A lone tyrosine was the only aromatic residue in this site on methionine--tRNA ligase from Eubacteriales. It shared the surface with an acidic turn, a lysine-rich loop, a few hydrophobic side chains and the N-terminal segment.

Target sequence: MTKTKNDSIITYNDYMKLNLRIGKIIECEEVKKSKKLLCFKVRIGNRTRQILSGIKGYYEMDELVGKQVLVLENIQPATMAGMQSEGVILSAEDSEGNLALLVPDKNVDTGAEVY

Starting binder, a helical miniprotein of 84 residues: HTVAEREAIQDRRLIKRAKRLIKDMKDSVDDGGYIPMEKIRGMNFTKAVNDLLAAGASVSQELKDYLAEAEELLAVLEAMEAAQ

Folding the sequences together gives this model.
């Protein structure tokens, strides 16, 4: 029937399951078979993760490299357009459909814990 | 603005959002590449429209048609996710 977001209240234990980190985009490439995907290499502390995100066209690619971003790191890896994605770069979308990446207000070390 | 004017502005904003969203959801389905964020975006959109309907706000037929289309695409995306 109707598909809509569940508003159920969660516990702090549920919230703490999320490994939220600040990462830094070190590489950004187009994905040839996709109209929407960009492929990122994201430094998170001493790790580098490949993360795909459907934000092509919302940003110029040159403004993305070097950008600090909010990452959910402990999501089940997914295959997108034949490539493995190891995390989620979080975005906000307003009522008009404008999209913005979520970034720390001040620079922090890569891998910084988020709460 | 009057109540009617604010409702019309909100309706037009949601229609603009829906056009981008529906295109993105269809692209995910057509490419055979499931993108989980499009499911979340769709669920956020349907909640926004359903909240207006529940509040008795004036909602255009065009926006209602987008709501129905988003719901159909959400079902397709959910089936693709379950097949993973």
């Amino acid at each position: 029937m109707t598909k809509t977001k569940n508003d159920s209240i969660i516990t702090y234990n549920d919230y703490m399951k999320l490994n939220l980190r600040i990462g830094k985009i070190i590489e950004c490439e187009e994905v040839k078979k996709s109209k929407k995907l960009l492929c990122f290499k994201v430094r998170i502390g001493n790790r580098t993760r490949q993360i795909l995100s459907g934000i092509k066209g919302y940003y110029e690619m040159d403004e993305l490299v070097g950008k600090q971003v909010l990452v959910l790191e402990n999501i089940q890896p997914a295959t997108m357009a034949g490539m493995q994605s190891e995390g989620v770069i979080l975005s906000a979308e307003d009522s008009e459909g404008n999209l913005a990446l979520l970034v720390p207000d001040k620079n922090v070390d890569t891998g910084a814990e988020v709460y | 603005h009057t109540v009617a004017e604010r409702e019309a502005i909100q309706d037009r904003r949601l229609i603009k959002r829906a056009k981008r969203l529906i295109k993105d959801m269809k692209d995910s389905v057509d490419d055979g590449g499931y993108i989980p964020m499009e499911k979340i975006r769709g669920m956020n959109f349907t909640k926004a429209v359903n909240d207006l309907l529940a509040a008795g706000a004036s909602v255009s037929q065009e926006l209602k048609d987008y709501l129905a289309e988003a719901e159909e695409l959400l079902a397709v995306l959910e089936a693709m996710e379950a097949a993973q």

No measurements entered this account; every structure and outcome was predicted. Each round made a change to the parent, the best design up to that point.

## Round 1: p.Arg17Met

What p.Arg17Met did to predicted binding, relative to the parent, was reduce it. In the binder's first helix, Arg17 had rested against Ser95, Glu96 and Gly97 of the target's acidic turn. The methionine variant could not be placed reliably, suggesting that a long but uncharged side chain suited this polar surface poorly.

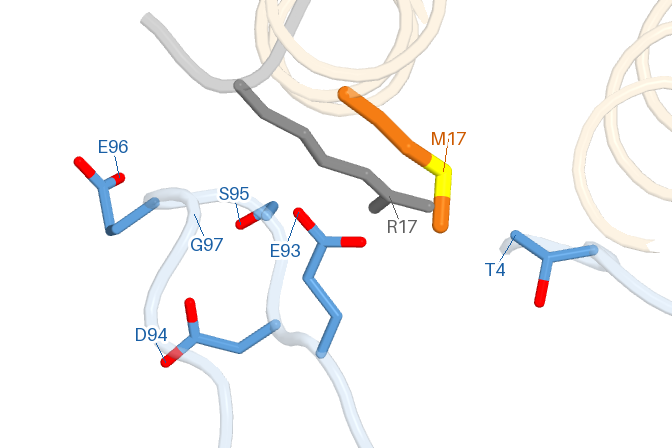
The p.Arg17Met change, with the old side chain gray, the new one orange and target residues, including Glu93 to Gly97, blue. These views use one predicted model apiece and draw its polar contacts as dashes; the text follows the consensus of the predictions, so the two can differ.

## Round 2: p.Asp27Gln

In modelled binding, p.Asp27Gln left the binder on par with the parent. Asp27, in the first helix, had formed a salt bridge with target Lys35 and leaned on Lys36. Neutral glutamine kept only the Lys36 contact, so the charge pair appeared dispensable in this design. The parent was retained.

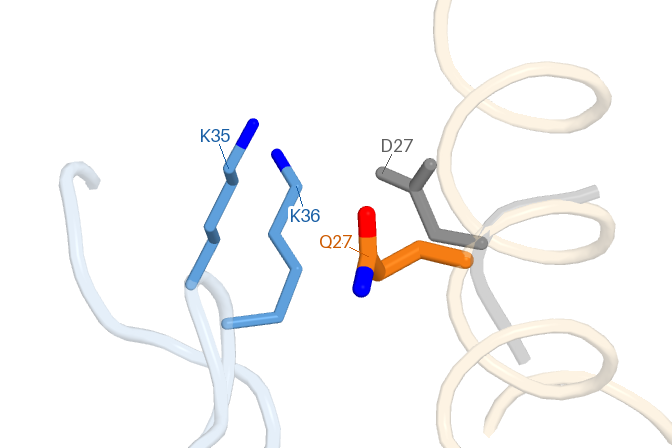
The p.Asp27Gln change beside target Lys35 and Lys36.

## Round 3: p.Glu38Tyr

The affinity prediction for p.Glu38Tyr was a large improvement over the parent. Glu38, in the second helix, had only grazed target Lys36. Tyrosine packed against Lys36 and Gly54 and hydrogen-bonded to the Gly54 backbone, its ring probably supplying a broad surface that glutamate lacked. Binder Asp31 also gained contacts with target Ser34 and Lys35, while binder Met37 left target Val88. The change was carried forward.

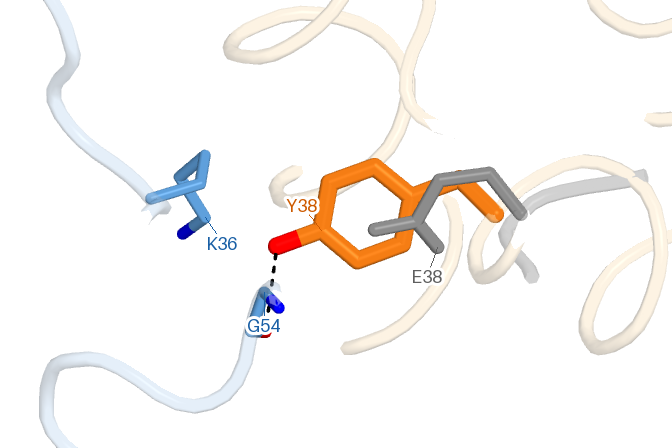
The p.Glu38Tyr change with target Lys36 and Gly54.

## Round 4: p.Arg41Pro

After p.Arg41Pro, the binder was expected to bind far more loosely. From the second helix, Arg41 had hydrogen-bonded to the site's tyrosine, Tyr58, and paired with target Glu93. The variant had no dependable binding mode. Proline can make neither interaction and tends to distort helices, so both effects may have contributed.

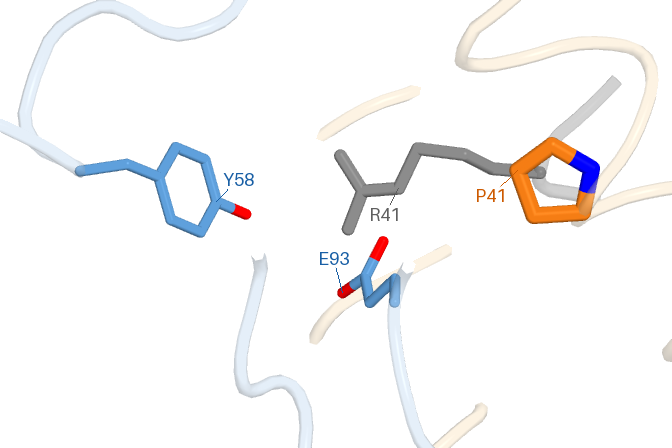
The p.Arg41Pro change with target Tyr58 and Glu93.

## Round 5: p.Arg17Gln

Relative to the parent, p.Arg17Gln greatly reduced predicted binding. Whereas arginine had lain along target Ser95, Glu96 and Gly97, glutamine yielded no trustworthy complex. Polarity without arginine's charge and reach seemed insufficient at the acidic turn.

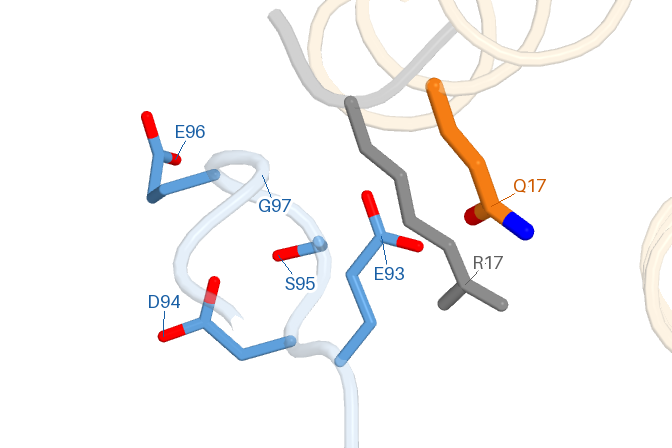
The p.Arg17Gln change beside target Glu93 to Gly97.

## Round 6: p.Arg17Lys

In computed binding, p.Arg17Lys made the binder inferior to the parent. Lysine kept the contact with target Ser95 and reached Glu93, but gave up Glu96 and Gly97. Since the positive charge was preserved, the flat guanidinium group of arginine probably mattered in its own right.

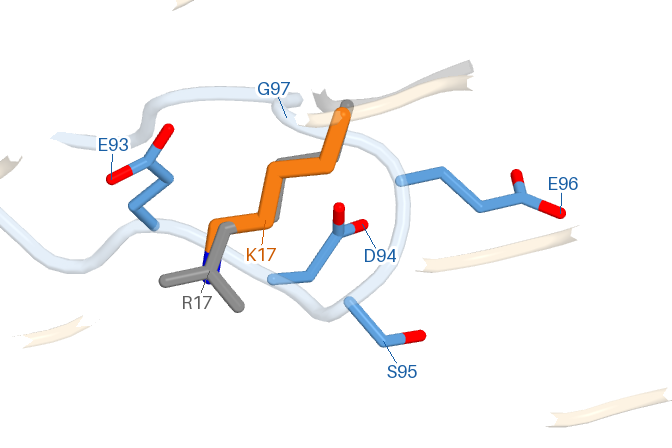
The p.Arg17Lys change beside target Glu93 to Gly97.

## Round 7: p.Ala75Trp

Predicted affinity for p.Ala75Trp showed no real departure from the parent. Ala75, in the third helix, had just brushed target Lys3, and tryptophan lay against both Met1 and Lys3. Covering a chain end, which is often mobile, may have offered little. The change was not kept.

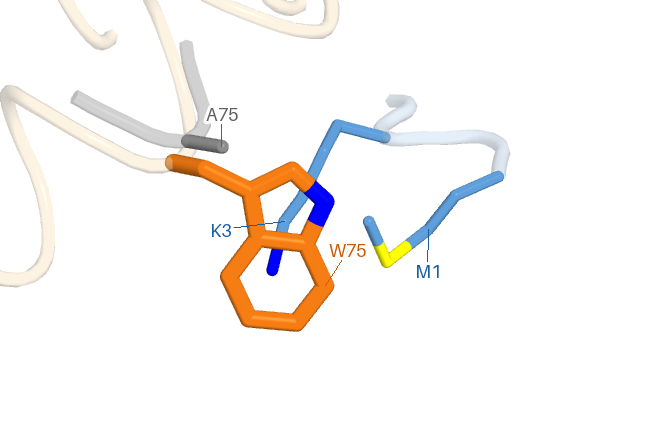
The p.Ala75Trp change with target Met1 and Lys3.

## Round 8: p.Pro36Glu

After p.Pro36Glu, the binder was predicted to bind much more loosely. Pro36, at the start of the second helix, had sat against target Met80, and its replacement left the binder's placement uncertain. A carboxylate was probably a poor substitute for a compact nonpolar ring beside methionine.

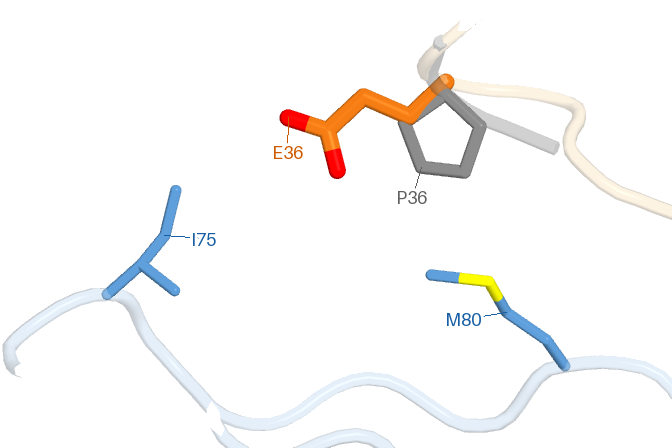
The p.Pro36Glu variant laid onto the parent's pose, with target Ile75 and Met80.

## Round 9: p.Arg20Trp

What p.Arg20Trp did to modelled binding was reduce it below the parent's. Arg20, in the first helix, had packed against target Tyr58 and hydrogen-bonded to the backbone of Gly97. Tryptophan found no lasting contact, perhaps because its rigid ring could not follow the path of a flexible side chain.

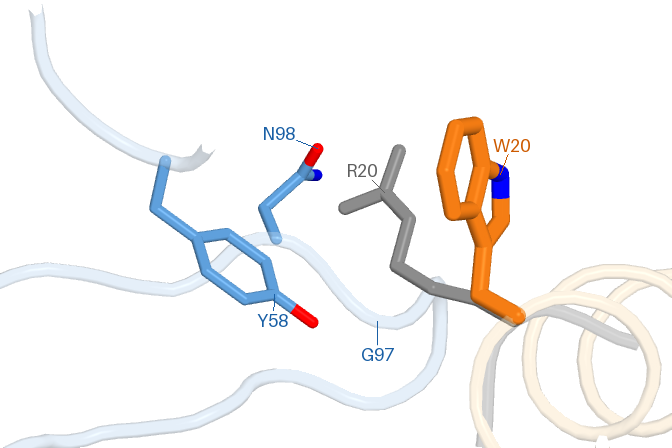
The p.Arg20Trp change with target Tyr58, Gly97 and Asn98.

## Round 10: p.Arg20Lys

In predicted binding, p.Arg20Lys made the binder superior to the parent. Lysine gave up target Tyr58 but settled against Gly97, hydrogen-bonding to Asn98 and to the backbones of Glu96 and Gly97. Its compact ammonium group apparently fitted this cluster of acceptors better than guanidinium or indole. Binder Met43 also gained contact with target Lys3. Lys20 joined Tyr38 in the parent.

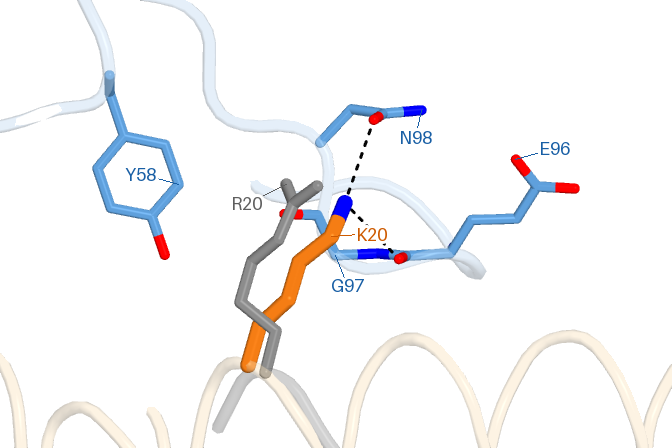
The p.Arg20Lys change with target Tyr58, Glu96, Gly97 and Asn98.

## Round 11: p.Asn44Gln

The affinity prediction for p.Asn44Gln was a steep decline from the parent. Asn44, in the second helix, had made only glancing contact with target Lys5, yet lengthening it by a methylene group left no reliable model of the complex. The contacts did not explain so large an effect.

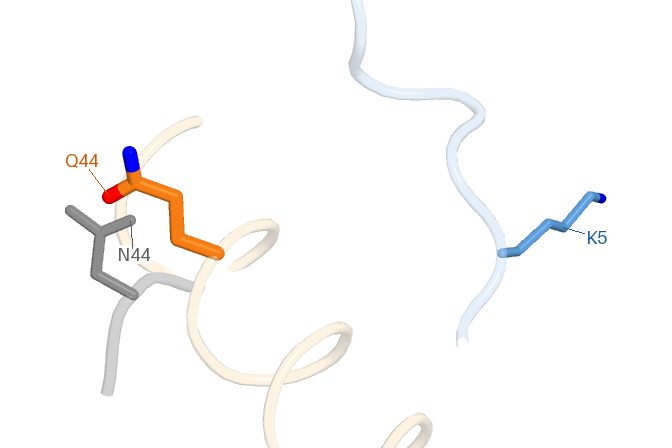
The p.Asn44Gln change beside target Lys5.

## Round 12: p.Met43Tyr

After p.Met43Tyr, the binder was expected to bind more loosely. Met43, in the second helix, had lain along target Lys3, Thr4 and Lys5, with a main-chain hydrogen bond to Lys5. Tyrosine traded these for packing and a backbone hydrogen bond at target Asn6. The stiff ring probably conformed less well to the N-terminal segment.

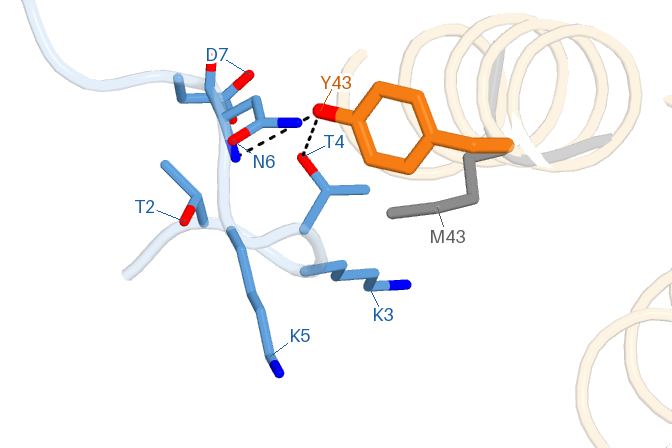
The p.Met43Tyr change with target Thr2 to Asp7.

## Round 13: p.Ile35Thr

Relative to the parent, p.Ile35Thr sharply reduced computed binding. Ile35, in the loop before the second helix, had nestled against target Lys36 and Leu37; threonine touched Met80 instead. New polar contacts from binder Asp30 and Asp31 apparently could not offset the loss of hydrophobic packing.

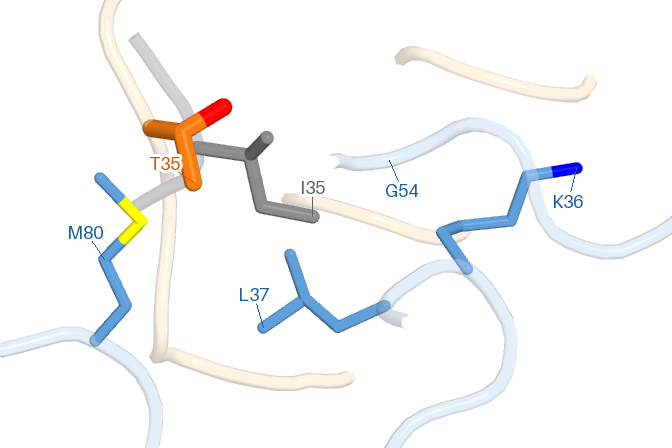
The p.Ile35Thr change with target Lys36, Leu37, Gly54 and Met80.

## Round 14: p.Met37Leu

In modelled binding, p.Met37Leu left the binder inferior to the parent. Met37, in the second helix, had rested on target Gly54 and Ile55, whereas leucine met Val88. Both side chains are hydrophobic, so the difference probably lay in shape, with unbranched methionine following this surface more easily.

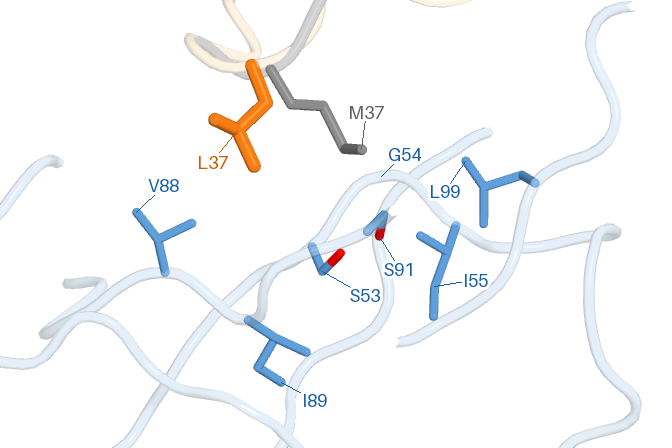
The p.Met37Leu change among target residues including Gly54, Ile55 and Val88.

## Round 15: p.Lys47Glu

Predicted affinity for p.Lys47Glu declined from that of the parent. Lys47, in the second helix, had packed along target Thr4, Lys5 and Asp7 and formed a salt bridge with Asp7. Glutamate lost these contacts and put a negative charge near that aspartate, presumably turning attraction into repulsion.

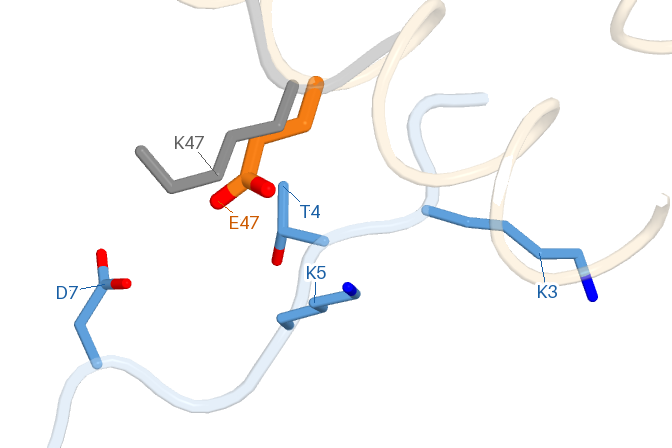
The p.Lys47Glu change with target Lys3, Thr4, Lys5 and Asp7.

## Round 16: p.Asp27Glu

After p.Asp27Glu, the binder was predicted to bind more loosely. In this parent, Asp27 formed salt bridges with target Lys35 and Lys36. Glutamate held only Lys36, and binder Tyr38 lost its packing against target Gly54. Glutamine, of similar length, had been tolerated in the starting design, so the penalty may have depended on the new surroundings, including Tyr38.

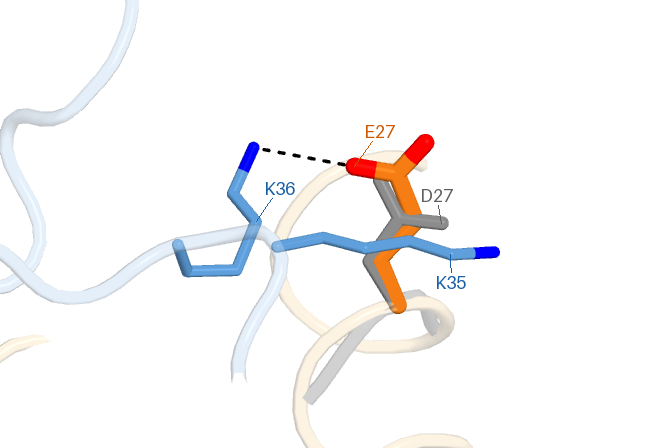
The p.Asp27Glu change beside target Lys35 and Lys36.

## Round 17: p.Arg17Lys

What p.Arg17Lys did to predicted binding, in a parent now carrying Lys20, was reduce it greatly. Lys17 touched target Glu93, Ser95 and Gly97 and hydrogen-bonded to the Asp94 backbone, but lost Glu96. Binder Arg13 also lost its packing at the turn and its salt bridge to Glu96, which may explain why the cost exceeded that in round 6.

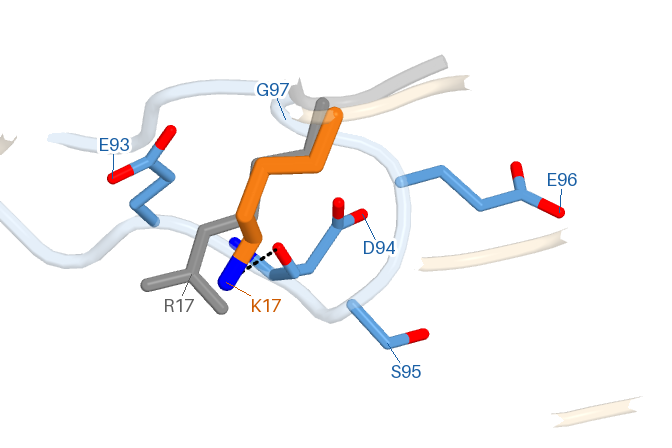
The p.Arg17Lys change with target Glu93 to Gly97.

## Round 18: p.Gly33Val

In computed binding, p.Gly33Val made the binder far superior to the parent. Gly33, in the loop after the first helix, had made no persistent contact. Valine packed against target Ser34 and Ala81, probably filling unused space between these small residues and perhaps also stiffening the binder's loop. The change was carried forward.

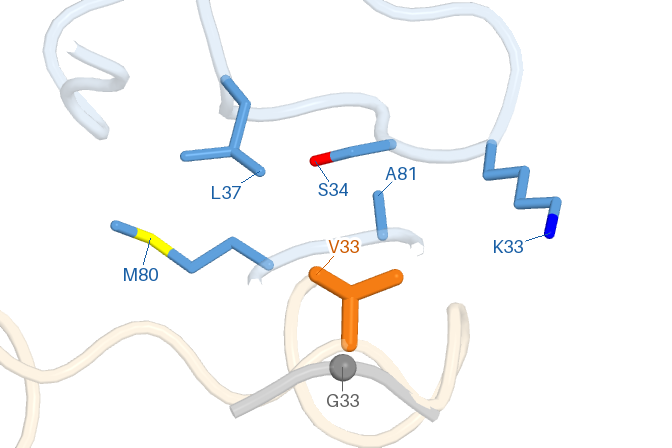
The p.Gly33Val change among target residues including Ser34 and Ala81.

## The resulting design

The best design was p.Arg20Lys + p.Gly33Val + p.Glu38Tyr. It was predicted to bind far better than the starting design, and its interface was modelled with confidence.

Final sequence: HTVAEREAIQDRRLIKRAKKLIKDMKDSVDDGVYIPMYKIRGMNFTKAVNDLLAAGASVSQELKDYLAEAEELLAVLEAMEAAQ

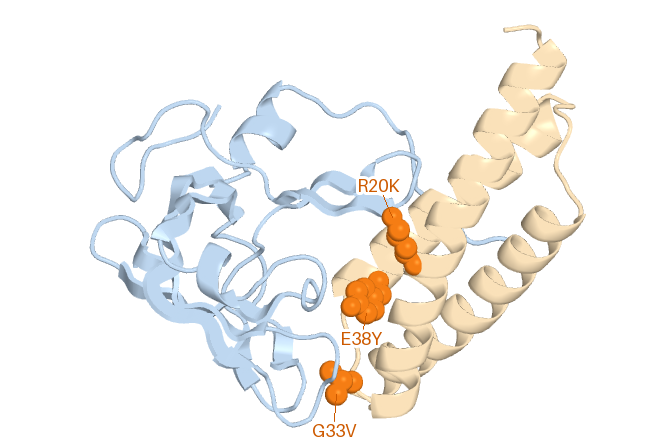
The whole final complex, with the target pale blue, the binder pale orange and the side chains that differ from the start as orange spheres.

## What the predictions favored

At the target's acidic turn, the predictions favored basic binder residues of particular shapes: arginine at position 17 to lie along Ser95 to Gly97, and lysine at position 20 to meet the backbone and Asn98. Binder Arg13 paired with target Glu96, and binder Arg41 linked target Glu93 and Tyr58.

Around the lysine-rich loop and its hydrophobic neighbors, they favored close packing. The largest gains came from giving underused binder positions something to pack with, tyrosine at 38 and valine at 33, although added bulk at 75 achieved nothing evident. Binder Ile35, Pro36 and Met37 supplied nonpolar contact, with Asp27 facing the target's lysines. Along the target's N-terminal segment, the preference was for flexible methionine at binder position 43, asparagine at 44 and a positive charge at 47.

The predictions disfavored proline within the second helix at 41, polar replacements at 35 and 36, aromatic rings at 20 and 43, and an acid facing target Asp7. They also gave reason to distrust conservative swaps: Arg to Lys helped at position 20 and hurt at 17, and modest differences in length or branching at 27, 37 and 44 all weakened predicted binding.